The binder covered a mostly helical surface of Transmembrane and TPR repeat-containing protein 2, from Arthropoda, where aromatic and aliphatic side chains lay among lysines and glutamates. Nothing was assayed: all structures and effects on binding were computed.

Target sequence: MHKQPPPLCFHQSLTLPSFSITAYGNLANILSSQGKKEEAEWAYKKALSYRSNMADVHYNLGILFQEQKRYHEALQEYKLAIQFRPRMASE

Starting nanobody (VHH): QVKLQQSGGGLVQPGGSLRLSCAASESILSSIDAGWYRQAPGNQRELVATISPSGVTLYADSVKGRFTISRDNAKNTVYLQMNNLEPGDTAVYYCNLERVIGYEIVDQYWGQGTQVTVSS

Modelled complex:
């Protein structure tokens, strides 16, 4: 791996993660609503690469997987959504 | 070992245009996310634009309609076309390549930075 410091603690990276994260999450929701499933998955995972504990993003990714009959992957995302924000999981 | 070499930039008048280039040392663009970030003095580095391997783009609200990110996989080069430049666009611009697997950034590369100055 010819890369920078560990991915989760790259001190030379962006200091504005909330703005970028919100933008990726919003883009993913739009792409999902357009039926662009691969692109939506990319955008959700991009958002989660900057902040892994967003319950709503995990929930929406779970819905995306479930729509594709990827039930094991959907379950894992729903478990993460519950872990990070139980009220989101009850919806 | 991927190295990013940036070019373009410089001094331009308000309303002008510039095209930034970022050439990768390896054939990697078809499988990695590309982006442009900028940092003005005294400010934090901010996202300007990104493009996925499949061509999905994301722009900061402040540059939508004025900036266009693109890539040429055959030349291993990422571009940022900047039109209708404003003094608020003055910053050092950095290109970025990164690959996410699962929820982790497993590869990340930054260019050396290119100064863009918009002044009358």
């Amino acid at each position: 791996m010819h890369k920078q410091p560990p991915p989760l603690c790259f001190h030379q990276s962006l200091t504005l993660p909330s703005f970028s994260i919100t933008a990726y999450g919003n883009l993913a929701n739009i792409l999902s609503s357009q039926g662009k499933k691969e692109e939506a998955e990319w955008a959700y995972k991009k958002a989660l690469s900057y902040r892994s504990n967003m319950a709503d993003v995990h929930y929406n990714l779970g819905i995306l997987f479930q729509e594709q009959k990827r039930y094991h992957e959907a379950l894992q995302e729903y478990k993460l959504a519950i872990q990070f924000r139980p009220r989101m999981a009850s919806e | 070992q991927v190295k990013l070499q940036q070019s373009g930039g410089g001094l331009v008048q308000p309303g002008g245009s510039l095209r930034l280039s970022c050439a990768a040392s390896e054939s990697i663009l078809s499988s990695i996310d590309a982006g442009w970030y900028r940092q003005a003095p005294g400010n934090q580095r901010e996202l300007v634009a990104t493009i996925s391997p499949s061509g999905v783009t994301l722009y900061a609200d402040s540059v939508k309609g004025r900036f266009t990110i693109s890539r040429d996989n055959a030349k291993n080069t990422v571009y940022l076309q900047m039109n209708n430049l404003e003094p608020g666009d003055t910053a050092v611009y950095y290109c970025n390549l990164e690959r996410v697997i699962g929820y982790e950034i497993v590869d990340q590369y930054w260019g050396q930075g290119t100064q863009v100055t918009v002044s009358s």

Numbering is sequential along each chain, not by an antibody scheme. Initially, CDR1 met target W42 and K46, CDR2 covered target A23, Y24, L27, E39 and W42, and CDR3 reached from target K45 and Y50 across to H58 and E77. Each step made replacements in the incumbent, the best binder so far.

## Step 1: D33P and S54A

The predicted binding outlook for D33P with S54A was strongly negative. In CDR1, D33 had rested against target W42, hydrogen-bonded to it and formed a salt bridge with target K46; binder S54 only grazed target E39. The variant could not be placed reliably. Proline lacks the carboxylate behind both polar contacts, a plausible cost.

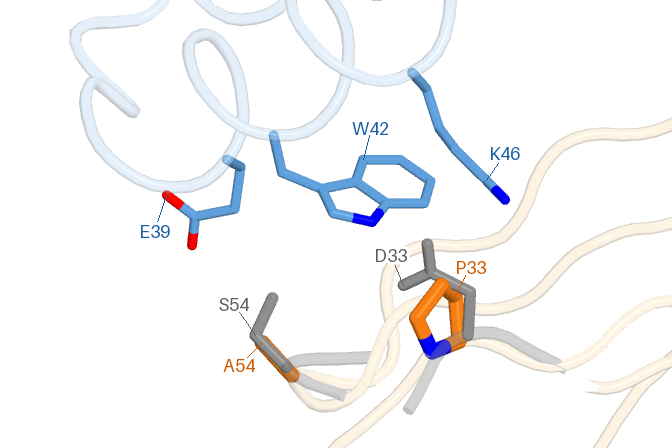
D33P and S54A overlaid on the earlier pose by target E39, W42 and K46, with old side chains gray, new ones orange and target residues blue. Only one of the repeated predictions is pictured each time, with dashes for its possible hydrogen bonds; the discussion ignores those that don't recur across predictions.

## Step 2: S54R, L58I, Q108N and Y109Q

With these four replacements in place, the target was predicted to be engaged worse than by the incumbent. Binder L58 had lain against target A23, Y24 and L27, while the other three made little or no contact. No dependable structure emerged to single out a cause.

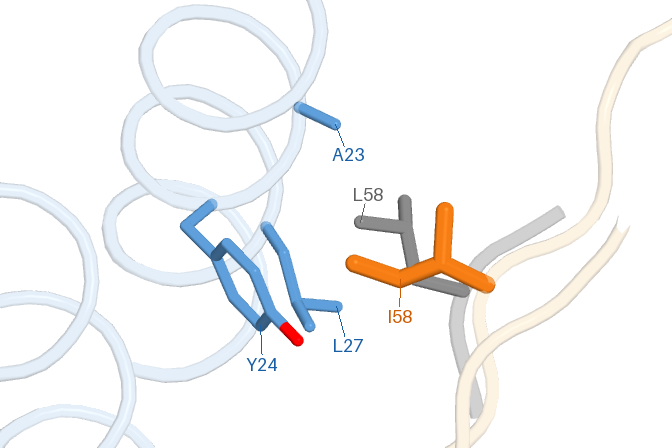
L58I with target A23, Y24 and L27.

## Step 3: D33N and P53I

Once the binder acquired D33N and P53I, the modelled complex was less stable. Binder P53 had only brushed target W42. Asparagine keeps aspartate's shape without its charge, so losing the salt bridge to target K46 may have mattered, although the new geometry was uncertain.

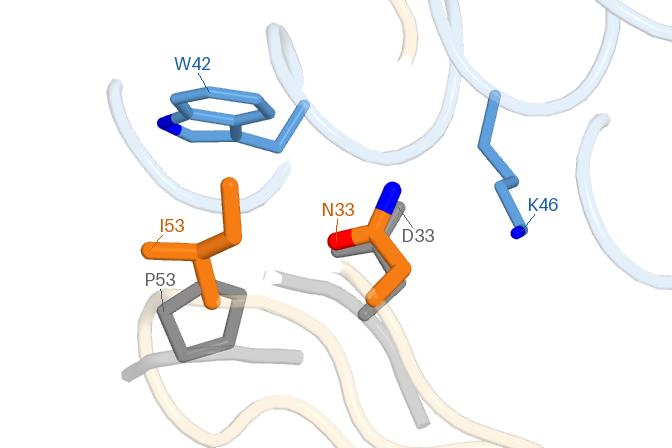
D33N and P53I with target W42 and K46.

## Step 4: V100D and I105S

With V100D and I105S, the computed association seemed to deteriorate sharply. Both CDR3 residues had leaned on target S49, and binder I105 also on target Y50. The new contacts were unresolved, but burying a charge while removing nonpolar surface could have been costly.

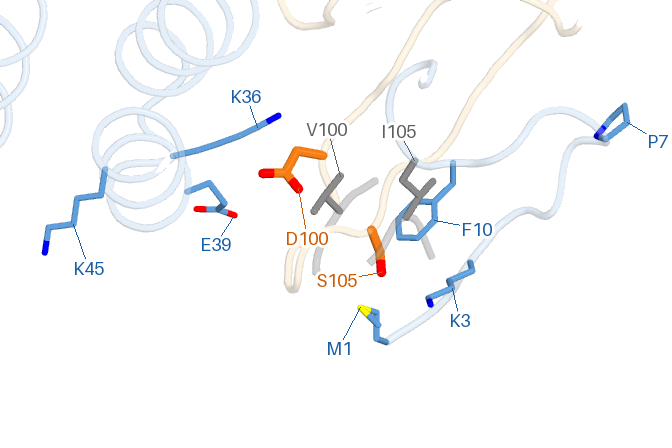
I105S and V100D with target residues including M1, F10, E39 and K45.

## Step 5: Y103N and V106I

For the Y103N and V106I variant, binding was expected to be weaker than the incumbent's. In CDR3, Y103 had nestled among target K45, L48, H58, L61 and E77, hydrogen-bonding to the last; binder V106 had no steady partner. No clear pose resulted, and asparagine was probably too short to stand in for the ring.

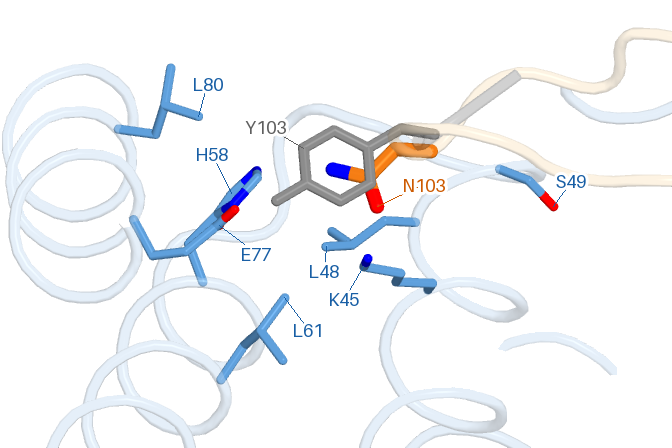
Y103N with target residues including L48, H58 and E77.

## Step 6: Y103I and Y109Q

The predicted interaction of the Y103I and Y109Q variant lost strength against the incumbent. Binder Y109 had made no lasting contact, which pointed tentatively to position 103. Placement was again uncertain, but isoleucine offers neither a flat ring nor a hydroxyl for target E77.

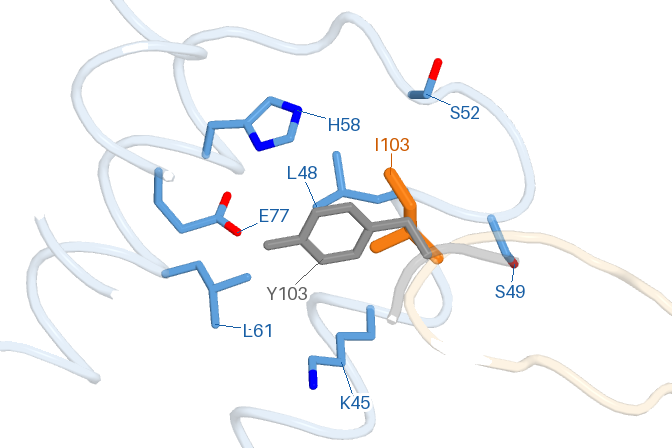
Y103I with target residues including L48, H58 and E77.

## Step 7: T57W, E98F, Y103H and V106W

The computed binding outlook for this set was decidedly negative. Binder E98 had formed a salt bridge with target K46 and a hydrogen bond with target Y50, neither available to phenylalanine. With binder Y103 also replaced, two bulky tryptophans added and no trustworthy pose, the loss could not be apportioned.

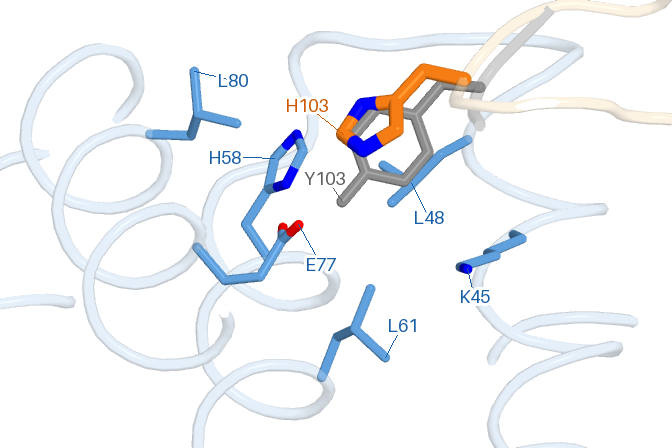
Y103H overlaid on the earlier pose, with target residues including L48, H58 and E77.

## Step 8: T57E and L58E

With T57E and L58E in place, modelled engagement of the target was far worse than the incumbent's. Binder T57 had skimmed target L27, and binder L58 had covered the nonpolar patch around it. The variant found no convincing position, perhaps because that patch could not compensate two carboxylates for lost water.

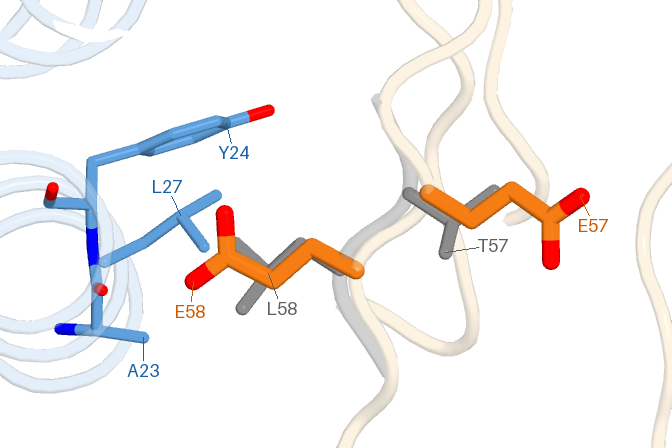
L58E and T57E overlaid on the earlier pose by target A23, Y24 and L27.

## Step 9: S52V and V56I

Given S52V and V56I, the complex was predicted to be much less stable. Both CDR2 residues had touched target W42, and binder V56 also target E39. Each replacement added bulk, suggesting crowding near the tryptophan, though no reliable structure confirmed it.

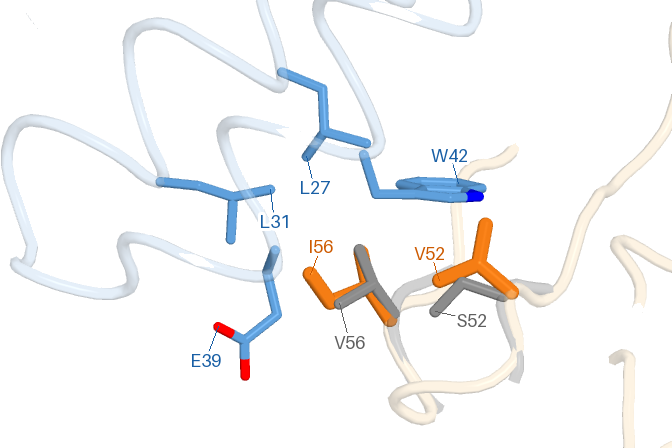
V56I and S52V overlaid on the earlier pose by target L27, L31, E39 and W42.

## Step 10: D33V, G102Y, I105L and V106T

With these replacements, the predicted association appeared to deteriorate greatly. Valine could not reproduce binder D33's polar bonds to target W42 and K46. CDR3 also changed, including a flexible glycine near target K45 and the isoleucine against target S49 and Y50. The uncertain pose left these effects entangled.

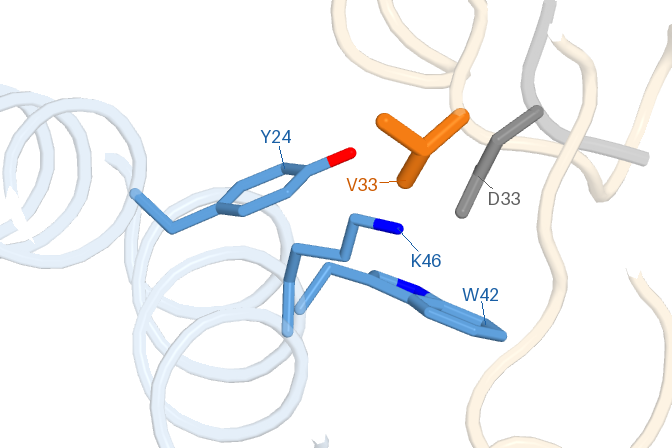
D33V with target Y24, W42 and K46.

## Step 11: S52A and E104D

For the S52A and E104D variant, binding was expected to be stronger than the incumbent's, and both replacements were carried forward. The pose shifted, yet binder A52 met target W42 as serine had, and binder position 104 still lacked a steady partner. A small nonpolar side chain may have suited the indole, but the contacts did not explain the gain.

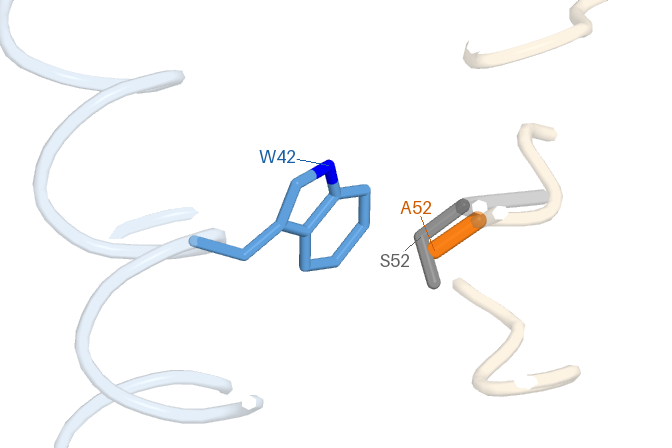
S52A with target W42.

## Step 12: A52S, V100I, Y103L and I105V

This variant's computed interaction lost considerable strength against the new incumbent. It restored serine beside target W42, resized two side chains on target S49 and removed the tyrosine bonded to target E77. No pose was dependable, though the loss fitted the earlier results at binder position 103.

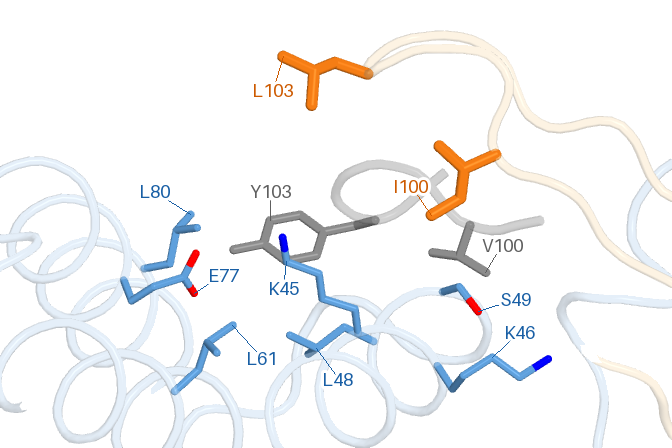
Y103L and V100I overlaid on the earlier pose, with target residues including L48, S49 and E77.

## Step 13: L58I, V100I, I105N and V106I

The predicted binding outlook for these four replacements was positive, and the variant became the incumbent. In a shifted pose, binder I58 kept target L27 and exchanged target A23 and Y24 for W42. Binder I100 extended beyond target S49 to K45 and K46. Binder N105 made a backbone-to-backbone hydrogen bond with target S49, while binder I106 took over the packing against target S49 and Y50.

Elsewhere, binder D104 gained a backbone hydrogen bond with target L48, binder Y103 traded target K45 and L61 for target S52 and L80, and binder Y37 left target L16. All three new isoleucines had appeared in losing variants, so their value probably depended on the accompanying replacements.

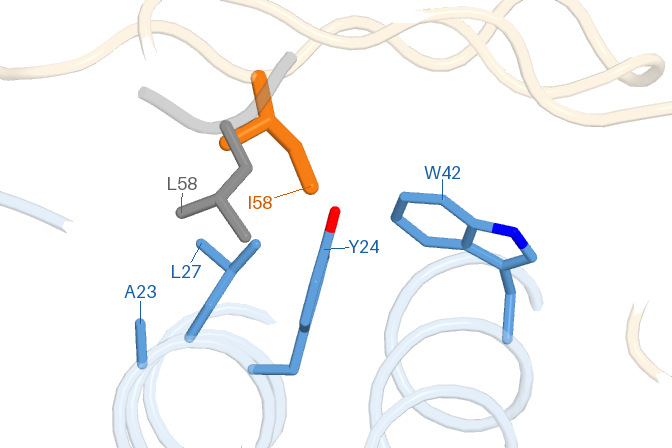
L58I with target A23, Y24, L27 and W42.

## Step 14: D33Y and E98D

With D33Y and E98D in place, predicted engagement fell far below the incumbent's. Both original acids had formed salt bridges with target K46. The variant's placement was unclear, but tyrosine removed one charge, and the shorter aspartate may have struggled to reach target K46 and Y50.

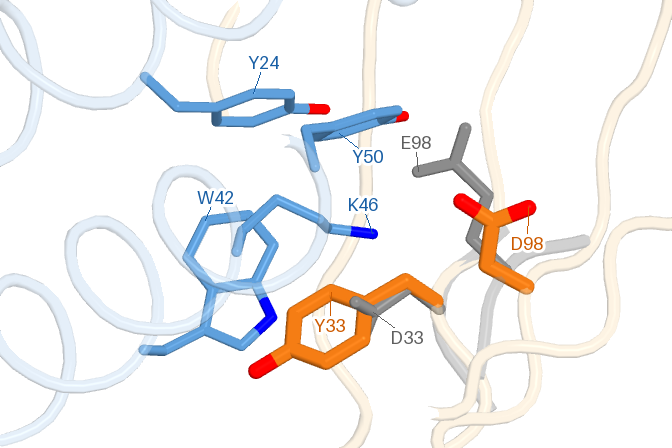
D33Y and E98D overlaid on the earlier pose by target Y24, W42, K46 and Y50.

## Step 15: I32R and A34P

Once the binder acquired I32R and A34P, the modelled complex was more stable, and both were kept. Neither CDR1 position contacted the target steadily, before or after. The pose shifted, bringing framework Y37 and R45 onto target F19 and binder P53 onto target W42. The benefit was presumably indirect, perhaps through the loop's shape around binder D33.

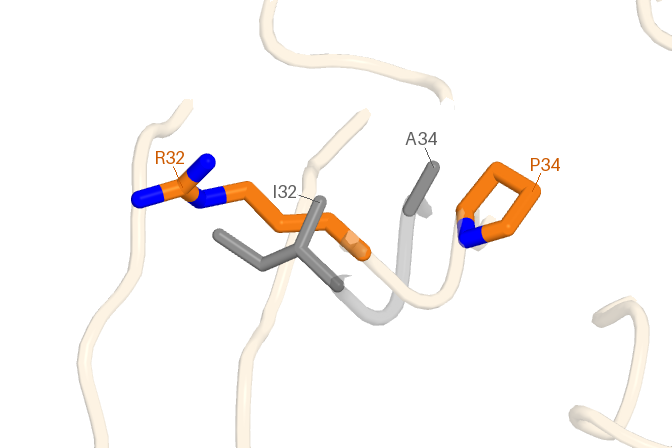
I32R and A34P, with no target residue close enough to draw.

## Step 16: D33V, A52V, G102H and Y103I

This variant's predicted interaction lost a great deal of strength against the incumbent. In a different pose, binder V33 still touched target W42 but had lost the hydrogen bond and salt bridge. Binder V52 lay on target L31 and E39 instead of W42, while binder H102 and I103 held no steady contact. The tyrosine's interactions were thus gone too, so several losses probably combined.

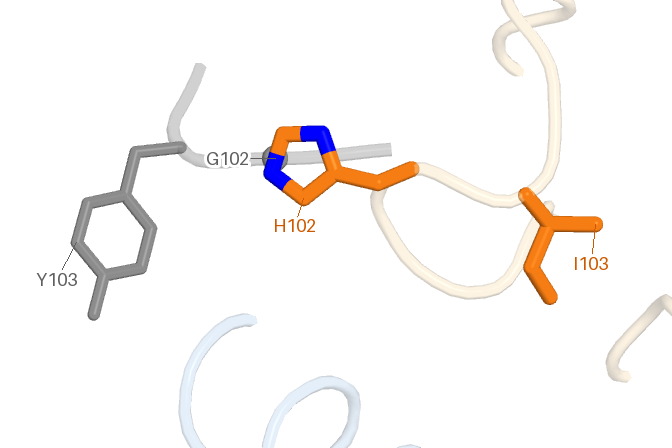
Y103I and G102H, with the old binder overlaid on the new pose and no target residue close enough to draw.

## The resulting design

The best design came from step 15 and was predicted to bind far better than the start. It carried I32R, A34P, S52A, L58I, V100I, E104D, I105N and V106I.

Final sequence: QVKLQQSGGGLVQPGGSLRLSCAASESILSSRDPGWYRQAPGNQRELVATIAPSGVTIYADSVKGRFTISRDNAKNTVYLQMNNLEPGDTAVYYCNLERIIGYDNIDQYWGQGTQVTVSS

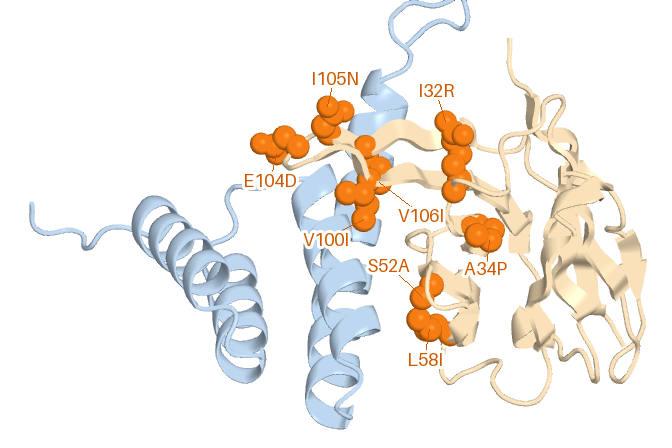
The whole final complex, with the target pale blue, the binder pale orange and side chains that differ from the start as orange spheres.

The predictions favored two binder acids, D33 and E98, paired with target K46 and hydrogen-bonded to target W42 and Y50 respectively. They also favored binder Y103, lying against target L48, H58 and L80 and bonded to target E77. Every variant that altered one of these three fared worse, although no replacement was tested alone.

Around them, the preferred binder had a small A52 against target W42, a nonpolar I58 on target L27, and I100 and I106 around target S49. Binder D104 and N105 paired with the target backbone at L48 and S49, and binder S54 hydrogen-bonded to target E39. Framework Y37, R45, L47 and W110, never varied, covered target L16, F19 and Y24.

The predictions argued against removing either acid or replacing the tyrosine at binder position 103 and, more tentatively, against valine at binder position 52 or new acids at 57, 58 and 100.